# Reading the interface of a minibinder against phosphinothricin acetyltransferase

The starting design is an 81-residue helical minibinder that lays its second and third helices against phosphinothricin acetyltransferase from Lactobacillaceae. Every structure and every verdict on binding here comes from computation, with no experimental measurement behind it.

Target sequence: MLSFRPALRTDFERITTIYNQAIQHGNITADLVPETPQQRMVALEEHLDNFHYPLLVLVDDHEVIGYGYLSTYNIRPGYQQTAEVSYYLDMAYRGQGLGTKILRRLLAIAQDQGFDNLVATTFSVNTASNHLLLKHGFTLWGELPNIARNQHGDLLSQQLYGLYLK

Starting design: MSRREITALKVKEYLDEVYPAVRGKNDDLEELVLDLYENIKIFFEAVENGASDEKKESYLNYIVHVAKILAKDYKEWKARQ

This is the structural model for those sequences.
């Protein structure tokens, strides 16, 4: 049975495994070196026990298979109506519509929280994530060409997708 | 019984009413119902295990938040039936 719940500190073994898959892929994140669970937990600790910017895990029969969270877009008060969405799925579970489930749950929470809009940043070559965002009504609001390199030295362009929630 | 426990039980009572109406008829609503049942179970396990007030409040806030989403979506779905 699939379910969502708030992440626990004990989930960071699985959360880190999933994130390290994204690092190894090379076209999903700009982090280049696999992390420890402690490093990943420090990076996301503001989302633990956080009602407004939650970190959720997707669980299948007690196994964490994906996660996602909402973040501030910018700490300056004028941006407080805007949240950023991030999500990751264990590659073994791709192709089953589960990325859709994670994104839809975060969209519903963001709308109920009263955010005016969401942003998501991806690399242009991350076609799976870009397709998922476009499918859910995000549109391309901006692009930074050749702004990063992956661990293989390939140039990556960053794309900013946006969605009005009204 | 604490205020938090009463709130969680009220959400469960609502789910017991909604689930028969949506089961096998609306996958998205059924998913929210099943998710809430699981999170209520987790909340009461946390109570039994002596979790801090902060942790219990965090679980309850999630339950209440998702319950509001369910209630809104269920009302809209019923109106279209």
């Amino acid at each position: 049975m699939l379910s969502f719940r708030p992440a626990l500190r004990t989930d960071f073994e699985r959360i880190t495994t999933i994130y390290n898959q994204a690092i190894q892929h090379g076209n999903i994140t700009a982090d280049l070196v696999p992390e420890t669970p402690q490093q990943r937990m420090v990076a996301l600790e503001e989302h633990l026990d956080n009602f407004h910017y939650p970190l959720l895990v997707l669980v299948d029969d007690h196994e964490v298979i994906g996660y996602g969270y909402l973040s501030t877009y910018n700490i300056r008060p004028g941006y407080q109506q805007t949240a950023e969405v991030s999500y990751y799925l264990d590659m073994a579970y791709r192709g089953q519509g589960l990325g859709t489930k994670i994104l839809r749950r975060l969209l519903a929470i963001a709308q109920d929280q009263g955010f005016d809009n969401l942003v998501a940043t991806t690399f242009s070559v991350n076609t799976a994530s870009n397709h998922l965002l476009l499918k859910h009504g995000f549109t391309l609001w901006g692009e930074l060409p050749n702004i990063a390199r992956n661990q293989h030295g390939d140039l990556l362009s960053q794309q900013l997708y946006g969605l009005y929630l009204k | 019984m604490s205020r938090r426990e009463i709130t969680a039980l009220k959400v469960k009572e609502y789910l017991d009413e909604v689930y028969p109406a949506v089961r096998g008829k609306n996958d998205d609503l059924e998913e929210l119902v099943l998710d809430l049942y699981e999170n209520i179970k987790i909340f009461f396990e946390a109570v039994e295990n002596g979790a801090s007030d902060e942790k219990k409040e965090s679980y309850l806030n999630y339950i209440v938040h998702v319950a509001k989403i369910l209630a809104k979506d269920y009302k809209e779905w019923k109106a279209r039936q």

Helix 2 makes mostly polar contacts. Its acidic residues D28, E31 and D35 form salt bridges with target R104, K101 and R105, respectively, all in a helical stretch. Binder D35 and N39 also hydrogen bond to the backbone of target F4, in a strand near the N-terminus.

Helix 3 does more of the packing. Binder Y62 rests on target P6 and L56, while binder H65 and I69 cover the area around target I109 and D112. Binder S58 and N61 meet the target loop that carries D49 and F51.

Each mutant is compared with the parent sequence, meaning the best design up to that point.

## The target's N-terminal strand and the D49 loop

Y62L, in helix 3, is predicted to bind far worse. The tyrosine lies against target P6 and L56 and hydrogen bonds to target R105, whereas the mutant cannot be placed reliably on the target. Leucine is hydrophobic but has neither ring nor hydroxyl, which suggests that a greasy side chain alone is not enough here.

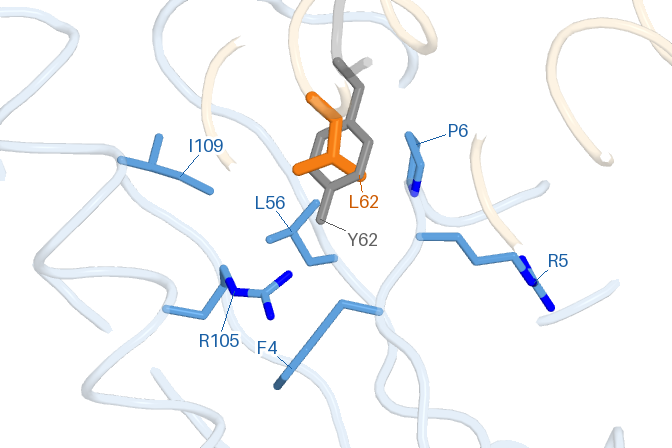
Y62L near target P6, L56 and R105, with the old side chain in gray, the new one in orange and target residues in blue. Throughout, dashed lines are the polar contacts of just the one model drawn; only those that persist from model to model count as bonds in the text.

D35L, in helix 2, is also predicted to bind much worse. Aspartate touches target F4, hydrogen bonds to its backbone and pairs with target R105. A leucine side chain can make neither polar interaction, a likely reason why no dependable bound arrangement emerges.

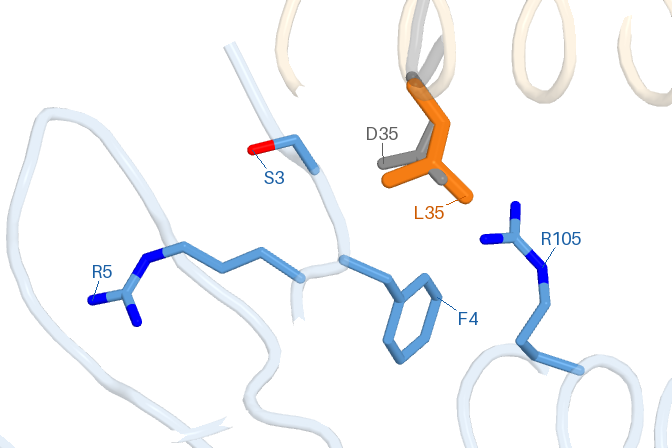
D35L, overlaid on the parent's pose, beside target F4 and R105.

With E57R, in helix 3, the design is predicted to bind far better. The glutamate has no stable partner on the target, but arginine forms a salt bridge with target D49. Reversing the charge plausibly turns repulsion from this loop into attraction. Elsewhere, binder Y59 gains packing against target R5, while binder D35 and N61 lose theirs against target F4 and F51. E57R joins the parent sequence.

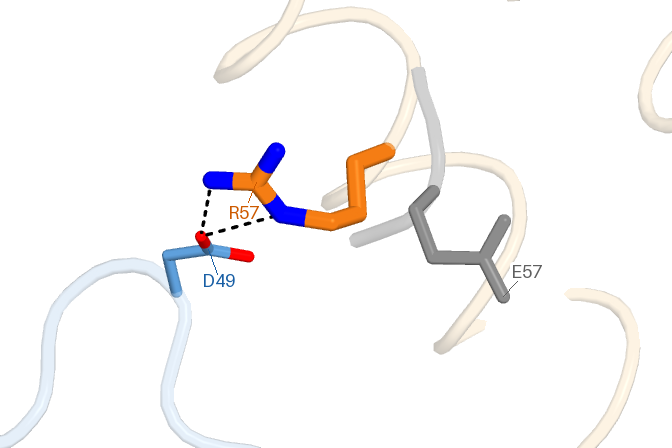
E57R and target D49.

Combining E31N and D35L in helix 2 gives a mutant predicted to bind far worse. The acids that pair with target K101 and R105 both become neutral, and the binder's placement becomes uncertain. D35L is already damaging alone in the starting design, so this says little about E31N.

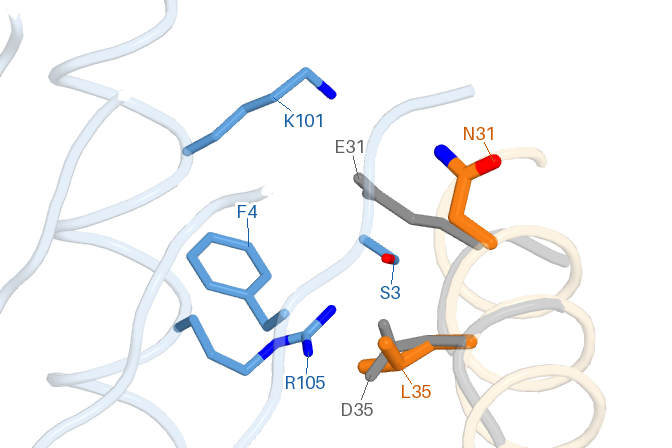
E31N and D35L, superimposed on the parent's pose, with target F4, K101 and R105.

R57K with Y59V, both in helix 3, leaves predicted binding about the same. Lysine does not maintain the salt bridge to target D49, and valine only grazes target P6, where tyrosine lies against both R5 and P6. New packing of binder D35 on target F4 and binder I42 on target R5 may compensate. It is also possible that removing the acid at position 57 matters more than forming the bridge. The parent sequence keeps R57 and Y59.

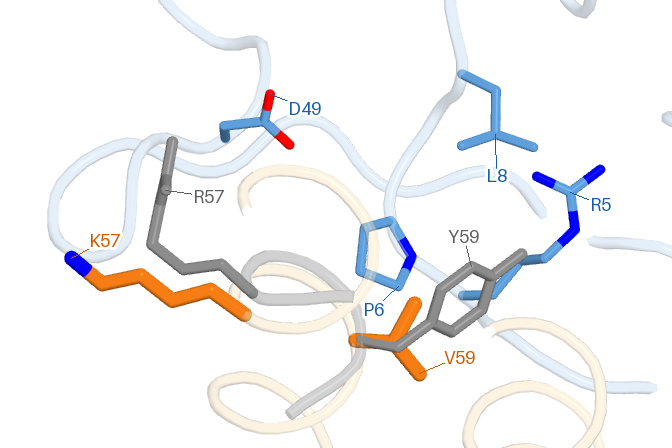
R57K and Y59V with target R5, P6, L8 and D49.

## Between target F4 and the surface around D112

The mutant carrying N39V in helix 2 and H65M in helix 3 is predicted to bind worse. Valine trades the hydrogen bond to the target F4 backbone for packing against target R5 and P6. Methionine keeps histidine's contact with target I109 and Q113, but loses F51 and the hydrogen bond to D112. Binder N61 now touches target F51. Both substitutions give up a polar interaction, and either could be responsible.

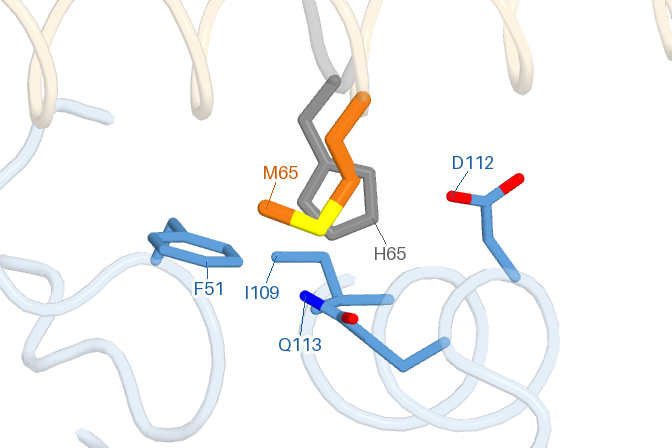
H65M among target F51, I109, D112 and Q113.

D35I makes predicted binding far worse. The mutant has no convincing position on the target. Like leucine, isoleucine offers only hydrocarbon where aspartate engages the target's F4 backbone and R105, so the missing carboxylate is the probable cause.

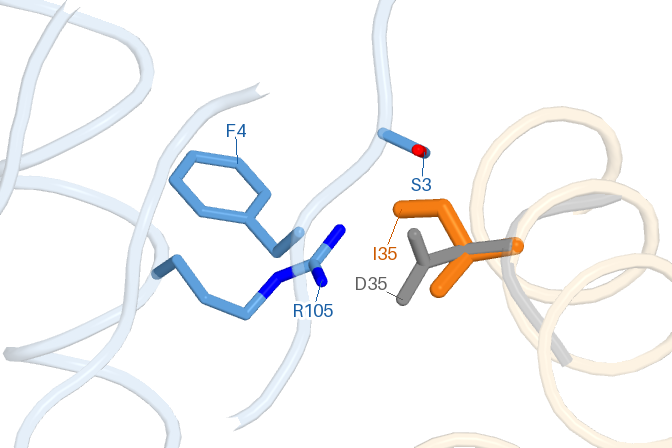
D35I, placed on the parent's pose, near target S3, F4 and R105.

H65N is predicted to bind worse. Histidine spans target F51, I109, D112 and Q113, but asparagine retains only F51, which binder N61 also picks up. Asparagine can form hydrogen bonds, yet it seems too short to keep the one to target D112.

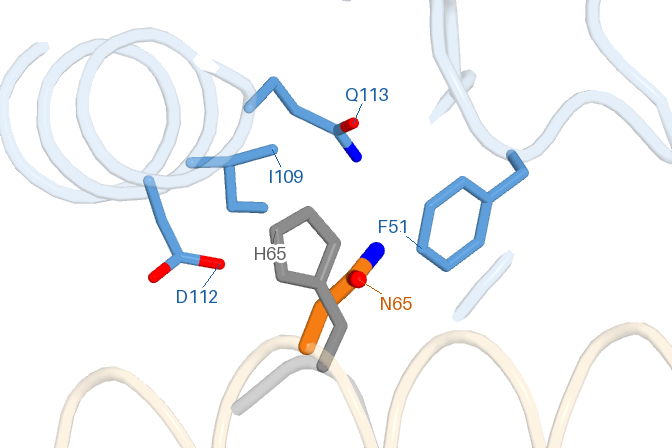
H65N with target F51, I109, D112 and Q113.

Y62L, now in the parent sequence containing R57, is again predicted to bind far worse. This time the modelled complex can be read: leucine sits against target R5, P6 and L56, but loses tyrosine's contact with F4 and its hydrogen bond to R105. Binder H65 and I69 also stop packing against target D112. New contacts from binder S58, N61 and H65 evidently do not make up the difference.

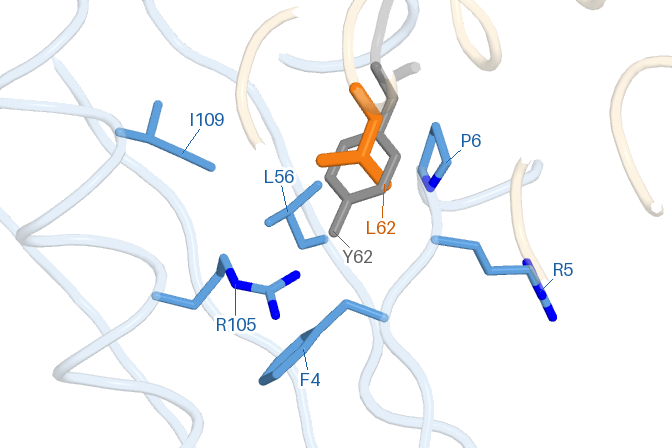
Y62L beside target F4, R5, P6, L56 and R105.

Pairing L32I in helix 2 with I69T in helix 3 leads to much worse predicted binding. In the parent, binder L32 only brushes target R105, while binder I69 nestles against target A108, I109 and D112. The mutant yields no trustworthy complex. A smaller, polar threonine may suit that partly hydrophobic patch poorly, and a beta-branched isoleucine could disturb helix 2, but the two effects cannot be separated.

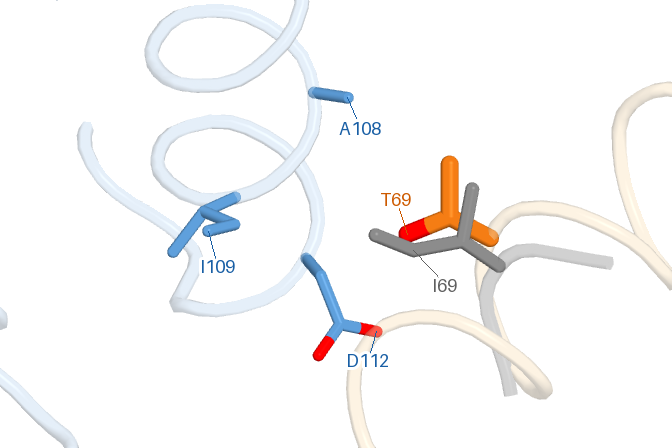
I69T facing target A108, I109 and D112.

The N39D mutant is predicted to bind far worse. Its shape hardly changes, yet its bound position is unresolved. Asparagine hydrogen bonds to the backbone of target F4. If it does so by donating to the carbonyl oxygen, aspartate would remove the donor and put a negative charge in its place.

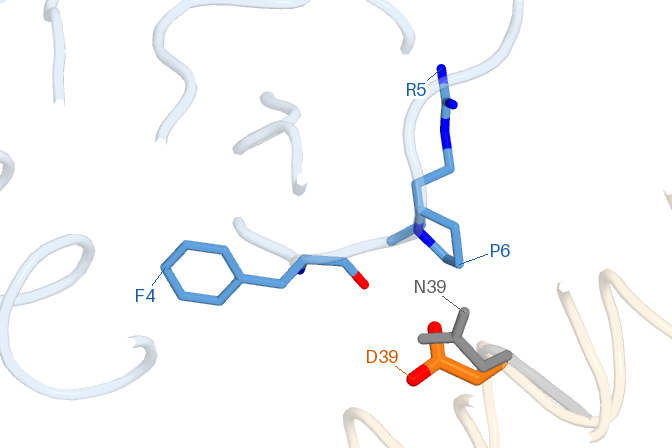
N39D, overlaid on the parent's pose, alongside target F4, R5 and P6.

Predicted binding is also far worse with Y62T. No reliable placement is found, and threonine is probably too small to cover target F4, P6 and L56. It does have a hydroxyl, but one much closer to the backbone than the tyrosine hydroxyl, and so unlikely to reach target R105.

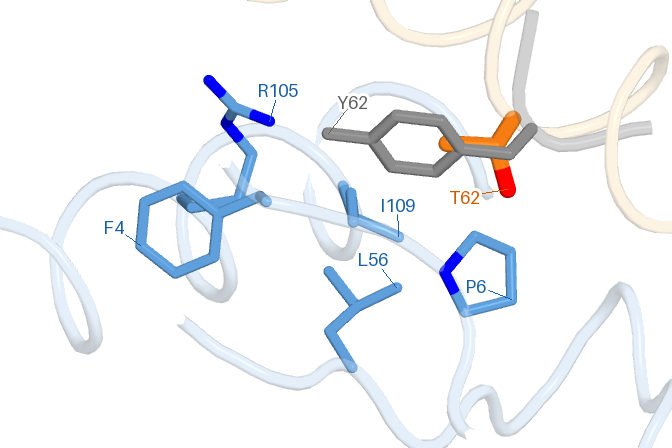
Y62T with target F4, P6, L56 and R105.

Y62Q is likewise predicted to bind much worse. Glutamine is longer than threonine and can hydrogen bond, but this mutant also lacks a well-defined complex. Together, the substitutions at position 62 suggest that the site rewards tyrosine's combination of a broad packing surface and a polar tip.

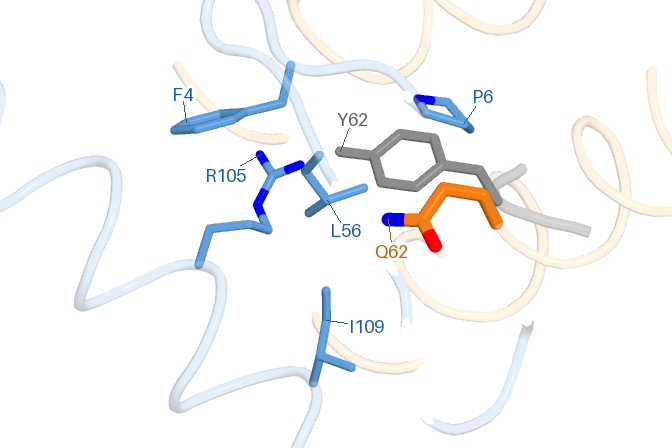
Y62Q near target F4, P6, L56 and R105.

H65Q is predicted to bind far better. Glutamine keeps the packing against target F51 and I109 and the hydrogen bond to D112, while giving up histidine's packing against D112 and Q113. It is one methylene longer than asparagine and, unlike methionine, has a strongly polar end, which may be why it holds the bond that both of them lose.

Its own contacts do not explain the advantage over histidine. The binder may settle more comfortably as a whole, since its D35 and N39 gain packing against target F4 and R5, and its Y59 gains a hydrogen bond to the target P6 backbone. H65Q is carried forward alongside E57R.

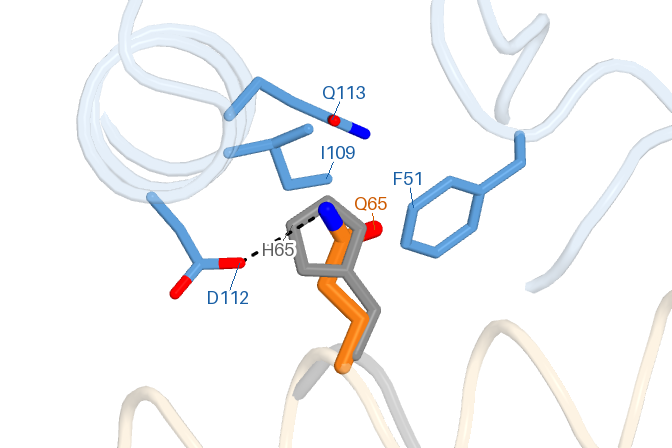
H65Q among target F51, I109, D112 and Q113.

## Charged partners at target K101, R105 and D112

With E31Y, in helix 2, the design is predicted to bind far worse. The salt bridge to target K101 disappears, and the tyrosine lies against target L2 and F4 instead. Beside this basic stretch of the target, a complementary charge appears to be worth more than added hydrophobic contact.

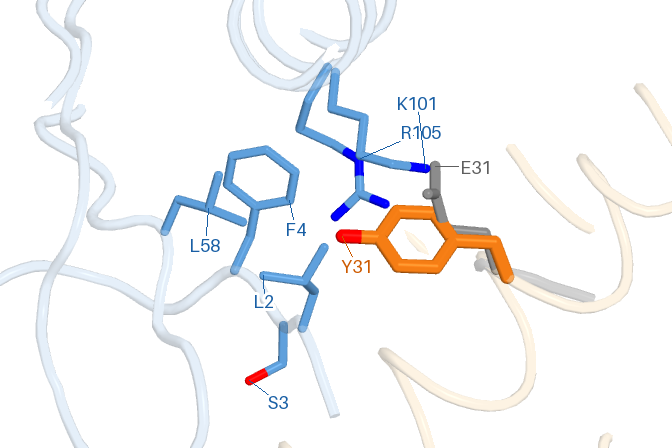
E31Y with target L2, F4, K101 and R105.

I42L in helix 2 and K68R in helix 3 together are predicted to bind better. Leucine packs against target R5, which isoleucine scarcely reaches. Arginine preserves lysine's salt bridge to target D112 and adds packing against both F51 and D112, plausibly through its broad guanidinium group.

Other contacts shift too. Binder E31 gains a salt bridge to target R105, and binder R57 and S58 pack against target D49 and P6. Binder E38 loses target M1, and binder Y59 loses target L8 and its hydrogen bond to the P6 backbone. Neither substitution can be credited alone, and both enter the parent sequence.

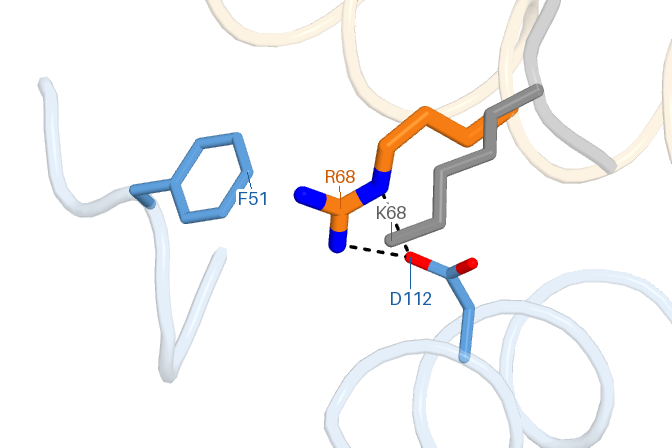
K68R beside target F51 and D112.

D35W gives far worse predicted binding. In this parent, aspartate fits against target S3 and F4 while holding the F4 backbone and R105. With tryptophan there is no credible docked arrangement. Its bulk may add a clash, but the feature it shares with leucine and isoleucine is the loss of the carboxylate.

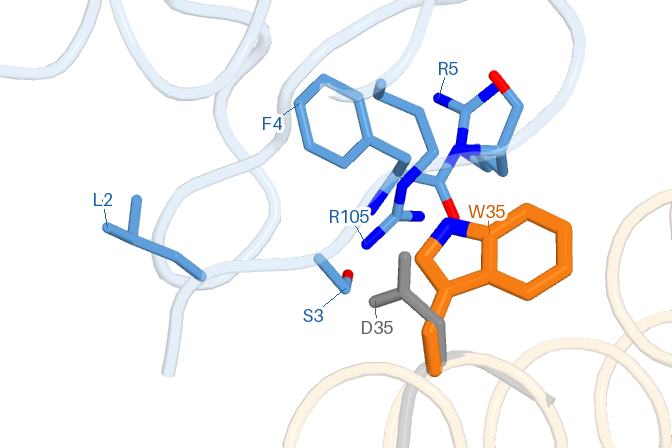
D35W, superimposed on the parent's pose, near target S3, F4 and R105.

R57Q with I69L, both in helix 3, is predicted to bind worse. Glutamine still touches target D49 but cannot form a salt bridge, and leucine keeps target A108 and D112 while losing I109. The bridge from binder E31 to target R105 also goes. Lost charge pairing, altered packing or both could account for the decline, and neither substitution is kept.

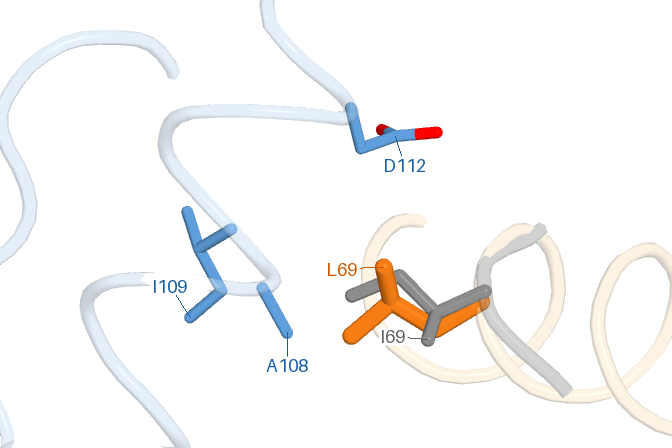
I69L facing target A108, I109 and D112.

## The interface as a whole

The best design in the series carries I42L, E57R, H65Q and K68R. It is predicted to bind far better than the starting design, and its interface is modelled with confidence.

Final design: MSRREITALKVKEYLDEVYPAVRGKNDDLEELVLDLYENIKLFFEAVENGASDEKKRSYLNYIVQVARILAKDYKEWKARQ

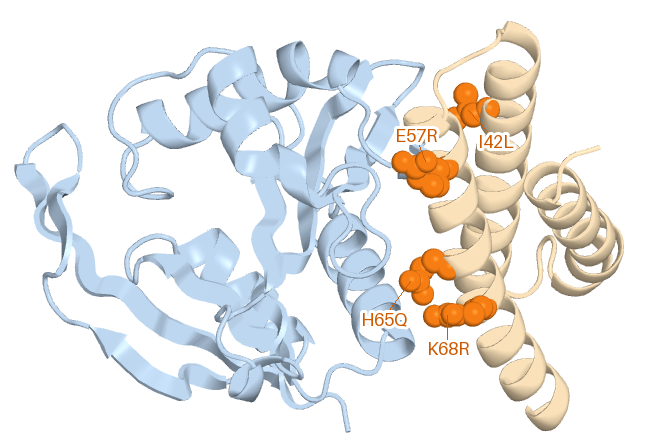
The whole final complex, with the target in pale blue, the binder in pale orange and the side chains that differ from the start as orange spheres.

On binder helix 2, the predictions favor acids facing the target's basic residues: D28 toward target R104, E31 toward K101 and R105, and D35 toward R105. Binder D35 and the neutral amide of N39 also hold the backbone of target F4. Hydrophobic residues at position 35, tyrosine at 31 and aspartate at 39 are all strongly disfavored.

On helix 3, they favor tyrosine at 62, covering target F4, P6 and L56 and reaching R105, over leucine, threonine or glutamine. Position 65 does best with glutamine, which is long and polar enough to hydrogen bond to target D112, and less well with the shorter asparagine. Near target D49, position 57 favors a basic side chain over glutamate.

The evidence elsewhere comes from paired substitutions and is less direct. It supports binder L42 against target R5 together with binder R68 against target F51 and D112, and keeping binder I69 over target A108 and I109. Across this surface, the predictions favor packing that preserves the existing salt bridges and hydrogen bonds, and generally disfavor trading them for hydrophobic contact.